User: The target is a bacterial DUF433 domain-containing protein. Where does this 71-residue minibinder sit on it?

Target: MENTKVILGRITFNSEIMGGRACIRGMRITVALVLKLLASDMSIEEILREYPDLELGDIQASLNYASLLADEKVYSFEQKVA

Starting binder: SEERRQFERFLRDPDLPNAYDASPQVIEVNGRRVVRVRIFRDGQIETRLIPEEDYEEYRETVERRRREAAQ

Model: The binder's third strand pairs with the target strand spanning Lys73 to Ser76. Nearby lie the target's hydrophobic Ile7, Leu8, Leu68 and Leu69, while its Phe77 meets the binder's first helix. All structures and outcomes here are computed predictions, and experiments might show something different.

User: The starting binder is our first reference. One trial changes its arginine 38 to phenylalanine and glutamate 46 to phenylalanine. Arg38 touches target Leu69 and salt-bridges Glu72; Glu46 touches target Tyr75. What happens?

Model: A large predicted loss, with no reliable pose. Removing the salt bridge may contribute.

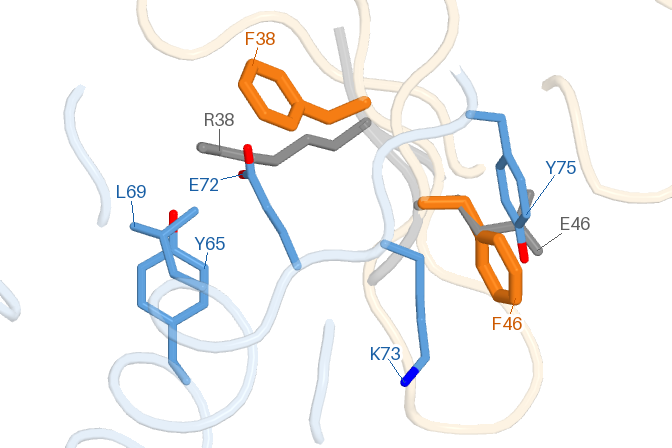
Arginine 38 and glutamate 46 to phenylalanine near target Glu72 and Tyr75, with old side chains gray, new ones orange and target residues blue. The close-ups each come from a single predicted structure, whose polar contacts are dashed; only those that persist from model to model count as bonds in the text.

User: What about serine 23 to glutamate, threonine 47 to tyrosine and arginine 48 to isoleucine? On the target, Ser23 touches Arg21, Thr47 hydrogen-bonds to Glu72, and Arg48 meets Tyr75 and Phe77.

Model: Predicted affinity is far lower, and the binder's placement is uncertain. Tyrosine may fit poorly where the small threonine sits between the paired strands.

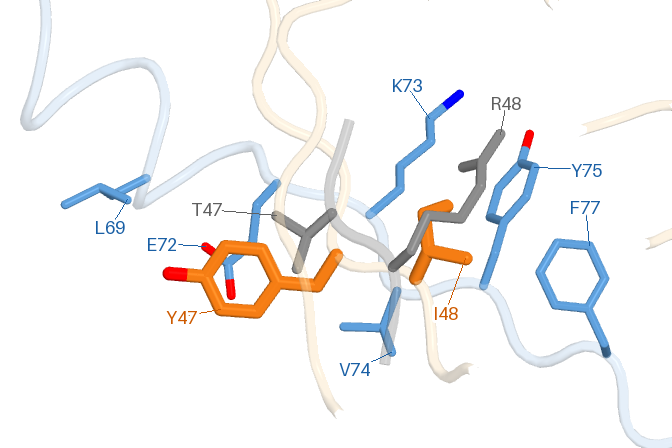
Threonine 47 to tyrosine and arginine 48 to isoleucine, near target Glu72, Tyr75 and Phe77.

User: And aspartate 21 to leucine with threonine 47 to isoleucine? Asp21 grazes target Phe13 and Gly20; Thr47 contacts target Val74 as well as Glu72.

Model: This is expected to reduce affinity, and no dependable pose emerges. Isoleucine branches like threonine but lacks its hydroxyl, which may matter for bonding to Glu72.

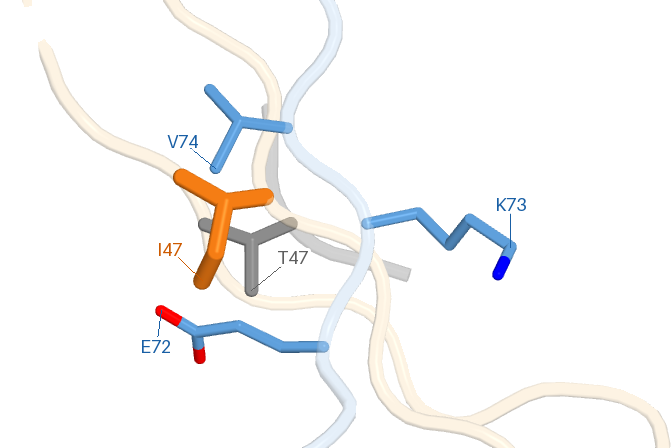
Threonine 47 to isoleucine beside target Glu72 and Val74.

User: Phenylalanine 7 to tyrosine, arginine 38 to valine and phenylalanine 40 to methionine? Phe7 touches target Phe77, Arg38 pairs with Glu72, and Phe40 covers target Ile7, Leu8 and Leu68.

Model: It is inferior by the score. Without a trustworthy structure the cause is unclear, though valine cannot keep the salt bridge.

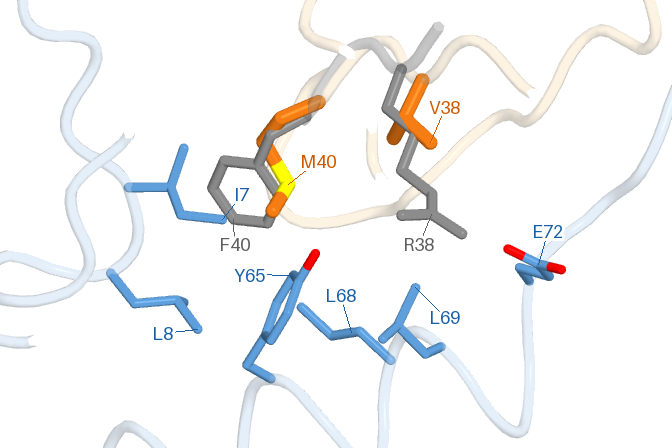
Phenylalanine 40 to methionine and arginine 38 to valine, near target Ile7, Leu8 and Glu72.

User: Phenylalanine 10 to isoleucine with isoleucine 45 to alanine? Helical Phe10 touches target Phe77; Ile45, on the third strand, nestles against target Tyr65, Leu68, Leu69 and Glu72.

Model: A predicted loss, leaving the contacts unresolved. Both side chains shrink, probably burying less hydrophobic surface.

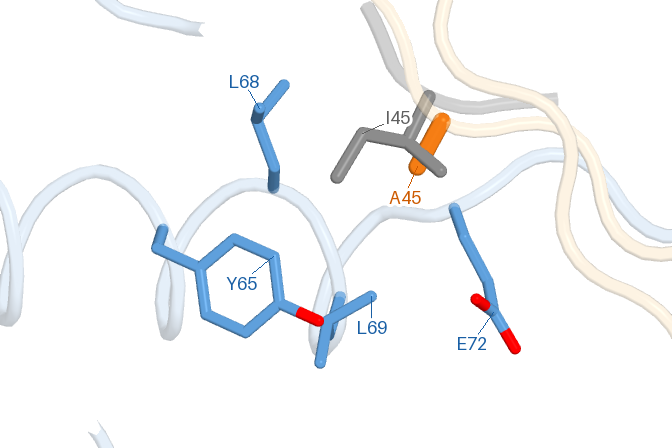
Isoleucine 45 to alanine beside target Tyr65, Leu68 and Leu69.

User: Glutamate 3 to aspartate with isoleucine 45 to valine? Glu3 lies against target Phe77 and Glu78, and Ile45 against that same helical patch.

Model: Predicted affinity is about unchanged, so the reference stays. Asp3 touches target Glu78 and Gln79. Val45 loses Tyr65 but keeps the rest, suggesting that a smaller branched hydrophobe suffices.

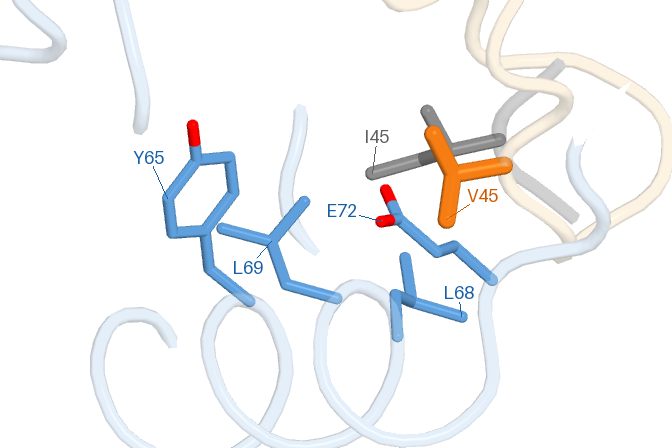
Isoleucine 45 to valine beside target Tyr65, Leu68 and Leu69.

User: Tyrosine 20 to arginine with isoleucine 45 to serine? Loop residue Tyr20 rests on target Lys5, Ile7 and Phe13, while Ile45 covers the helical patch.

Model: This is predicted to diminish binding, with no convincing pose. Both polar replacements probably suit these largely greasy surfaces poorly.

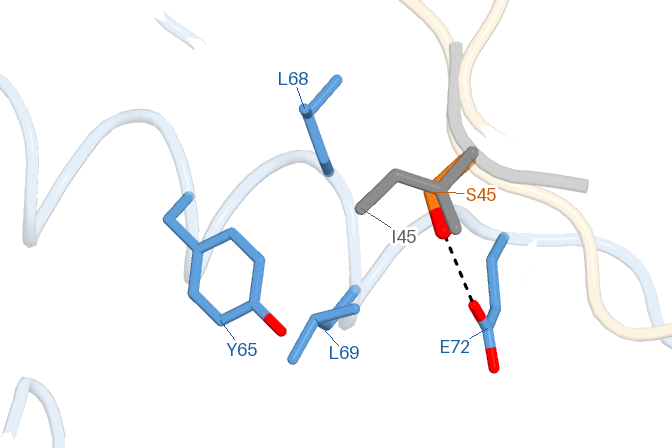
Isoleucine 45 to serine beside target Leu68 and Leu69.

User: Asparagine 30 to aspartate, glycine 43 to tyrosine and arginine 48 to tyrosine? Asn30 has no lasting contact, Gly43 grazes target Leu68, and Arg48 meets target Tyr75 and Phe77.

Model: A large predicted gain, and all three mutations enter the reference. Asp30 still lacks a steady partner, Tyr43 only brushes Leu68, and Tyr48 lies against Tyr75 and Phe77. Binder Asn18 gains a backbone hydrogen bond to target Lys5. Aromatic packing by Tyr48 is a plausible reason, but no mutation is isolated.

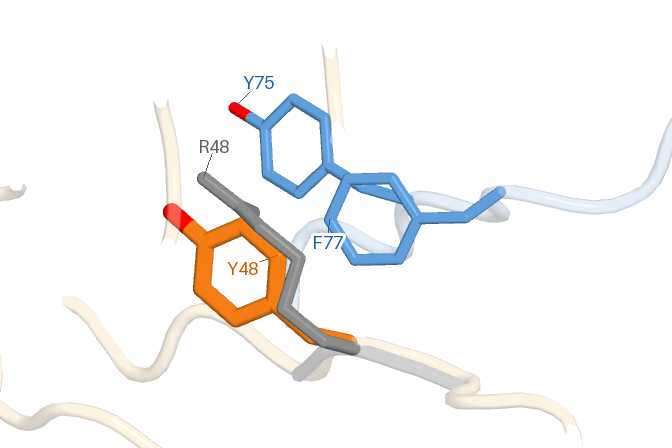
Arginine 48 to tyrosine beside target Tyr75 and Phe77.

User: Arginine 38 to tyrosine with leucine 49 to glutamate? Arg38 pairs with target Glu72; Leu49 touches target Val74 and Ser76.

Model: This is expected to reduce affinity sharply, and the pose is uncertain. Losing the salt bridge and putting a charge beside Val74 could both hurt.

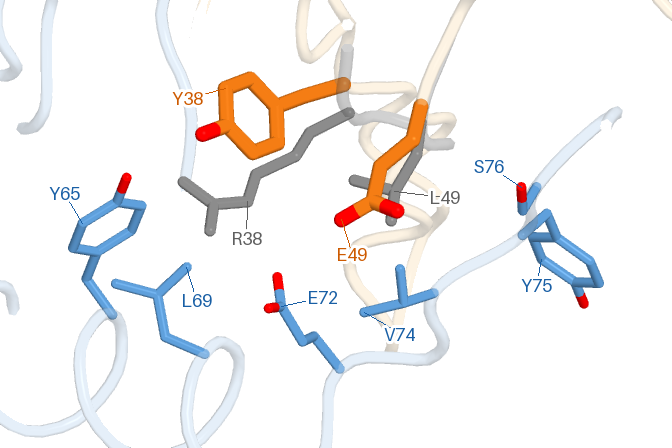
Leucine 49 to glutamate and arginine 38 to tyrosine, near target Glu72 and Val74.

User: Asparagine 18 to aspartate with isoleucine 39 to methionine? Loop residue Asn18 hydrogen-bonds to target Lys5; Ile39, on the second strand, has no steady target partner.

Model: Predicted affinity is higher, and both mutations join the reference. Asp18 salt-bridges Lys5. Binder Tyr20 trades Lys5 for target Tyr65, while binder Ser1 and Ala22 reach target Gln79 and Ser15, respectively. The charge pair is the likelier cause, though Met39, still without a steady contact, could act indirectly.

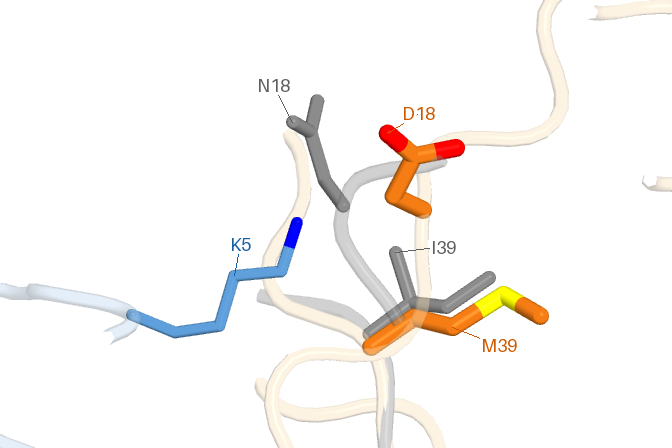
Asparagine 18 to aspartate and isoleucine 39 to methionine, shown with target Lys5.

User: Glutamine 6 to leucine with tyrosine 43 to isoleucine? Gln6 touches target Phe77, and Tyr43 now rests on target Leu8 and Leu68.

Model: It is far inferior by the score. Leu6 keeps Phe77, but Ile43 only skims Leu68, and the Asp18 salt bridge disappears. Poorer coverage of the leucines may contribute.

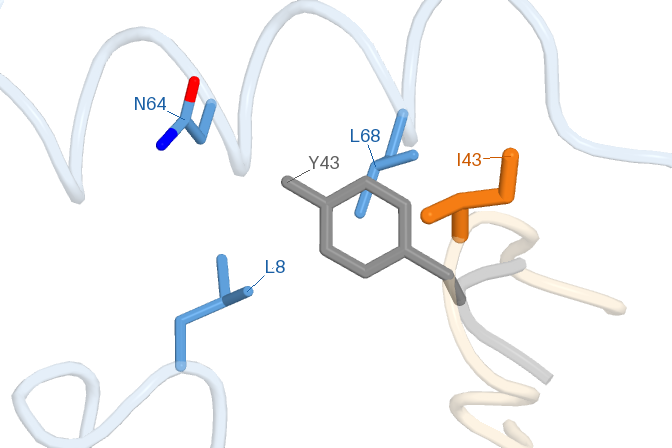
Tyrosine 43 to isoleucine near target Leu8 and Leu68.

User: Arginine 38 to lysine, threonine 47 to aspartate and leucine 49 to methionine? Arg38 and Thr47 both engage target Glu72; Leu49 touches target Val74 and Ser76.

Model: A large predicted loss. Lys38 keeps its salt bridge, but Asp47 puts a negative charge beside Glu72, probably repelling it. Met49 loses Ser76 and a backbone bond to target Phe77, and the Asp18 bridge goes too.

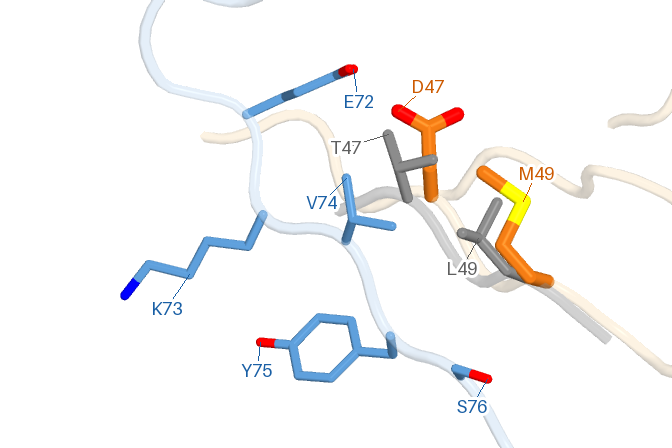
Threonine 47 to aspartate and leucine 49 to methionine, near target Glu72, Val74 and Ser76.

User: Another trial combines tyrosine 20 to valine, isoleucine 45 to glutamine and leucine 49 to methionine. On the target, Tyr20 touches Ile7, Phe13 and Tyr65, Ile45 the helical patch, and Leu49 both Val74 and Ser76.

Model: Predicted affinity is much lower. Met49 preserves its contacts, but Val20 and Gln45 both lose Tyr65, and Gln45 also drops Glu72 and the backbone bond to target Lys73. Looser packing and strand pairing may explain it.

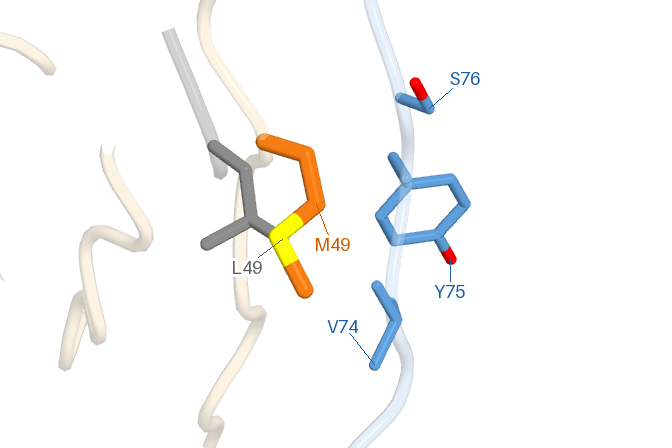
Leucine 49 to methionine beside target Val74 and Ser76.

User: Aspartate 18 to arginine with tyrosine 43 to glycine? Asp18 pairs with target Lys5; Tyr43 covers target Leu8 and Leu68.

Model: This is predicted to diminish binding. Arg18 makes a backbone hydrogen bond to Lys5 but brings like charges together, and Gly43 hardly reaches Leu68. Either could be responsible.

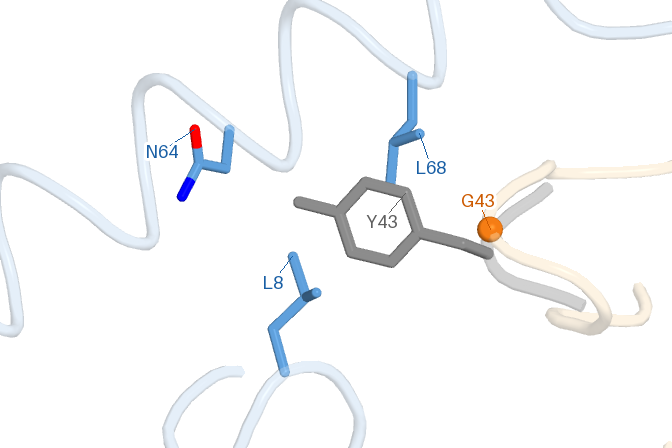
Tyrosine 43 to glycine near target Leu8 and Leu68.

User: Tyrosine 20 to leucine with alanine 22 to leucine? Tyr20 meets target Ile7, Phe13 and Tyr65; Ala22 touches target Phe13, Asn14 and Ser15.

Model: A predicted loss. Leu20 touches only target Lys5, Leu22 takes over Ile7 and Phe13, and binder Asp21 replaces Asp18 in the salt bridge. The loop seems to settle into a less favorable arrangement.

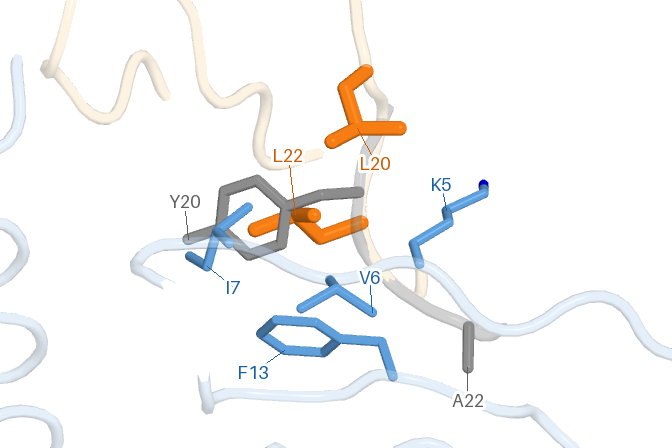
Tyrosine 20 and alanine 22 to leucine near target Lys5, Ile7 and Phe13, with the old binder overlaid on the new pose.

User: Tyrosine 20 to phenylalanine with tyrosine 43 to methionine? Besides packing, Tyr20 hydrogen-bonds to target Tyr65; Tyr43 covers target Leu8 and Leu68.

Model: The two designs are about level by the score, so the reference stays. Phe20 keeps the packing without the hydrogen bond, suggesting that the ring matters more than the hydroxyl. Met43 only brushes both leucines, so close packing there appears dispensable.

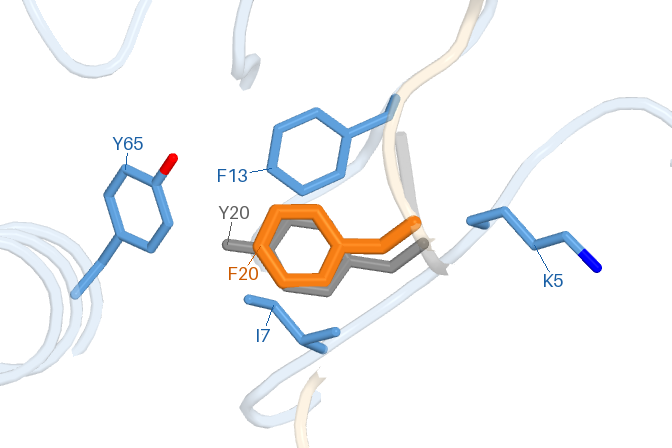
Tyrosine 20 to phenylalanine among target Ile7, Phe13 and Tyr65.

User: Glutamate 3 to aspartate, alanine 22 to glutamine and isoleucine 45 to glutamate? Glu3 touches target Phe77 through Gln79, Ala22 target Phe13 through Ser15, and Ile45 the helical patch.

Model: This is expected to reduce affinity greatly, and no reliable pose emerges. Glu45 would probably be unwelcome among the target's leucines and beside its Glu72.

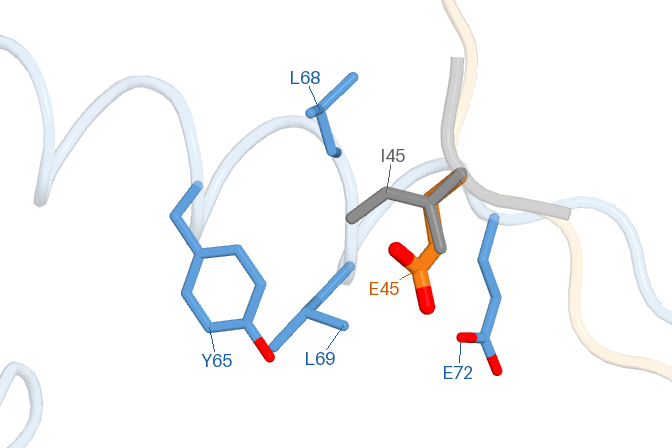
Isoleucine 45 to glutamate near target Leu68, Leu69 and Glu72.

User: Isoleucine 45 to phenylalanine, glutamate 46 to aspartate and tyrosine 48 to isoleucine? Ile45 covers the helical patch, Glu46 touches target Tyr75, and Tyr48 meets target Tyr75 and Phe77.

Model: Predicted affinity is far lower. All three keep their partners, and Phe45 adds target Ile7, so these contacts do not explain it. Elsewhere, binder Ser1 loses target Gln79 and the Asp18 bridge breaks, perhaps reflecting a shifted fit.

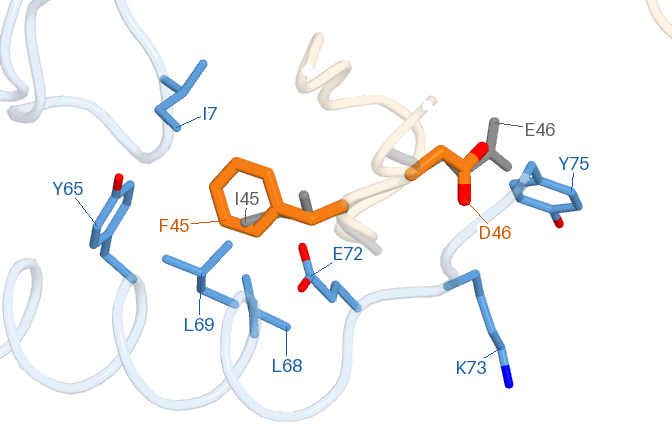
Isoleucine 45 to phenylalanine and glutamate 46 to aspartate, near target Ile7, Leu68 and Tyr75.

User: Which design is best overall?

Model: The current reference, which is far superior to the start by the score and has a confidently predicted interface. It carries asparagine 18 to aspartate, asparagine 30 to aspartate, isoleucine 39 to methionine, glycine 43 to tyrosine and arginine 48 to tyrosine.

Final binder: SEERRQFERFLRDPDLPDAYDASPQVIEVDGRRVVRVRMFRDYQIETYLIPEEDYEEYRETVERRRREAAQ

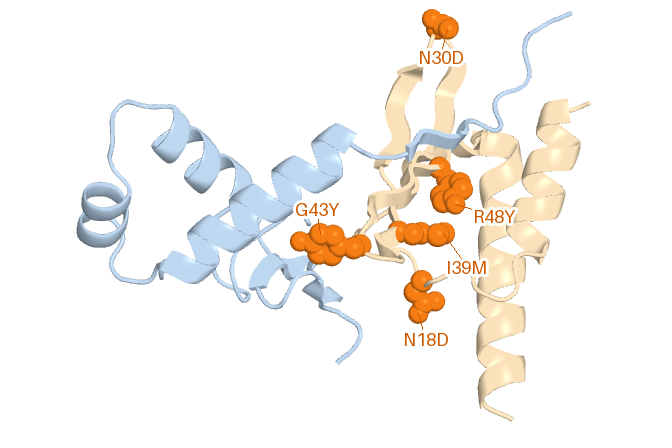
The final complex, with the target pale blue, the binder pale orange and side chains that differ from the start as orange spheres.

User: What does this target want from a binder?

Model: The predictions favor a strand, binder residues 45 to 49, paired with the target's backbone, while the binder's first helix gathers around target Phe77. Along that strand they favor isoleucine or valine at 45 against the target helix, threonine at 47 bonding to target Glu72, tyrosine at 48 against target Tyr75 and Phe77, and leucine at 49 over target Val74. Around it they favor an acid at 18 for target Lys5, an aromatic ring at 20 for target Ile7 and Phe13, arginine at 38 for Glu72, and, near target Leu8, phenylalanine at 40 and tyrosine or methionine at 43.

Because every trial combines mutations, these preferences are inferences. The predictions disfavor like charges beside target Lys5 or Glu72, polar or tiny side chains at binder position 45, and losing the ring at 20 or the positive charge at 38.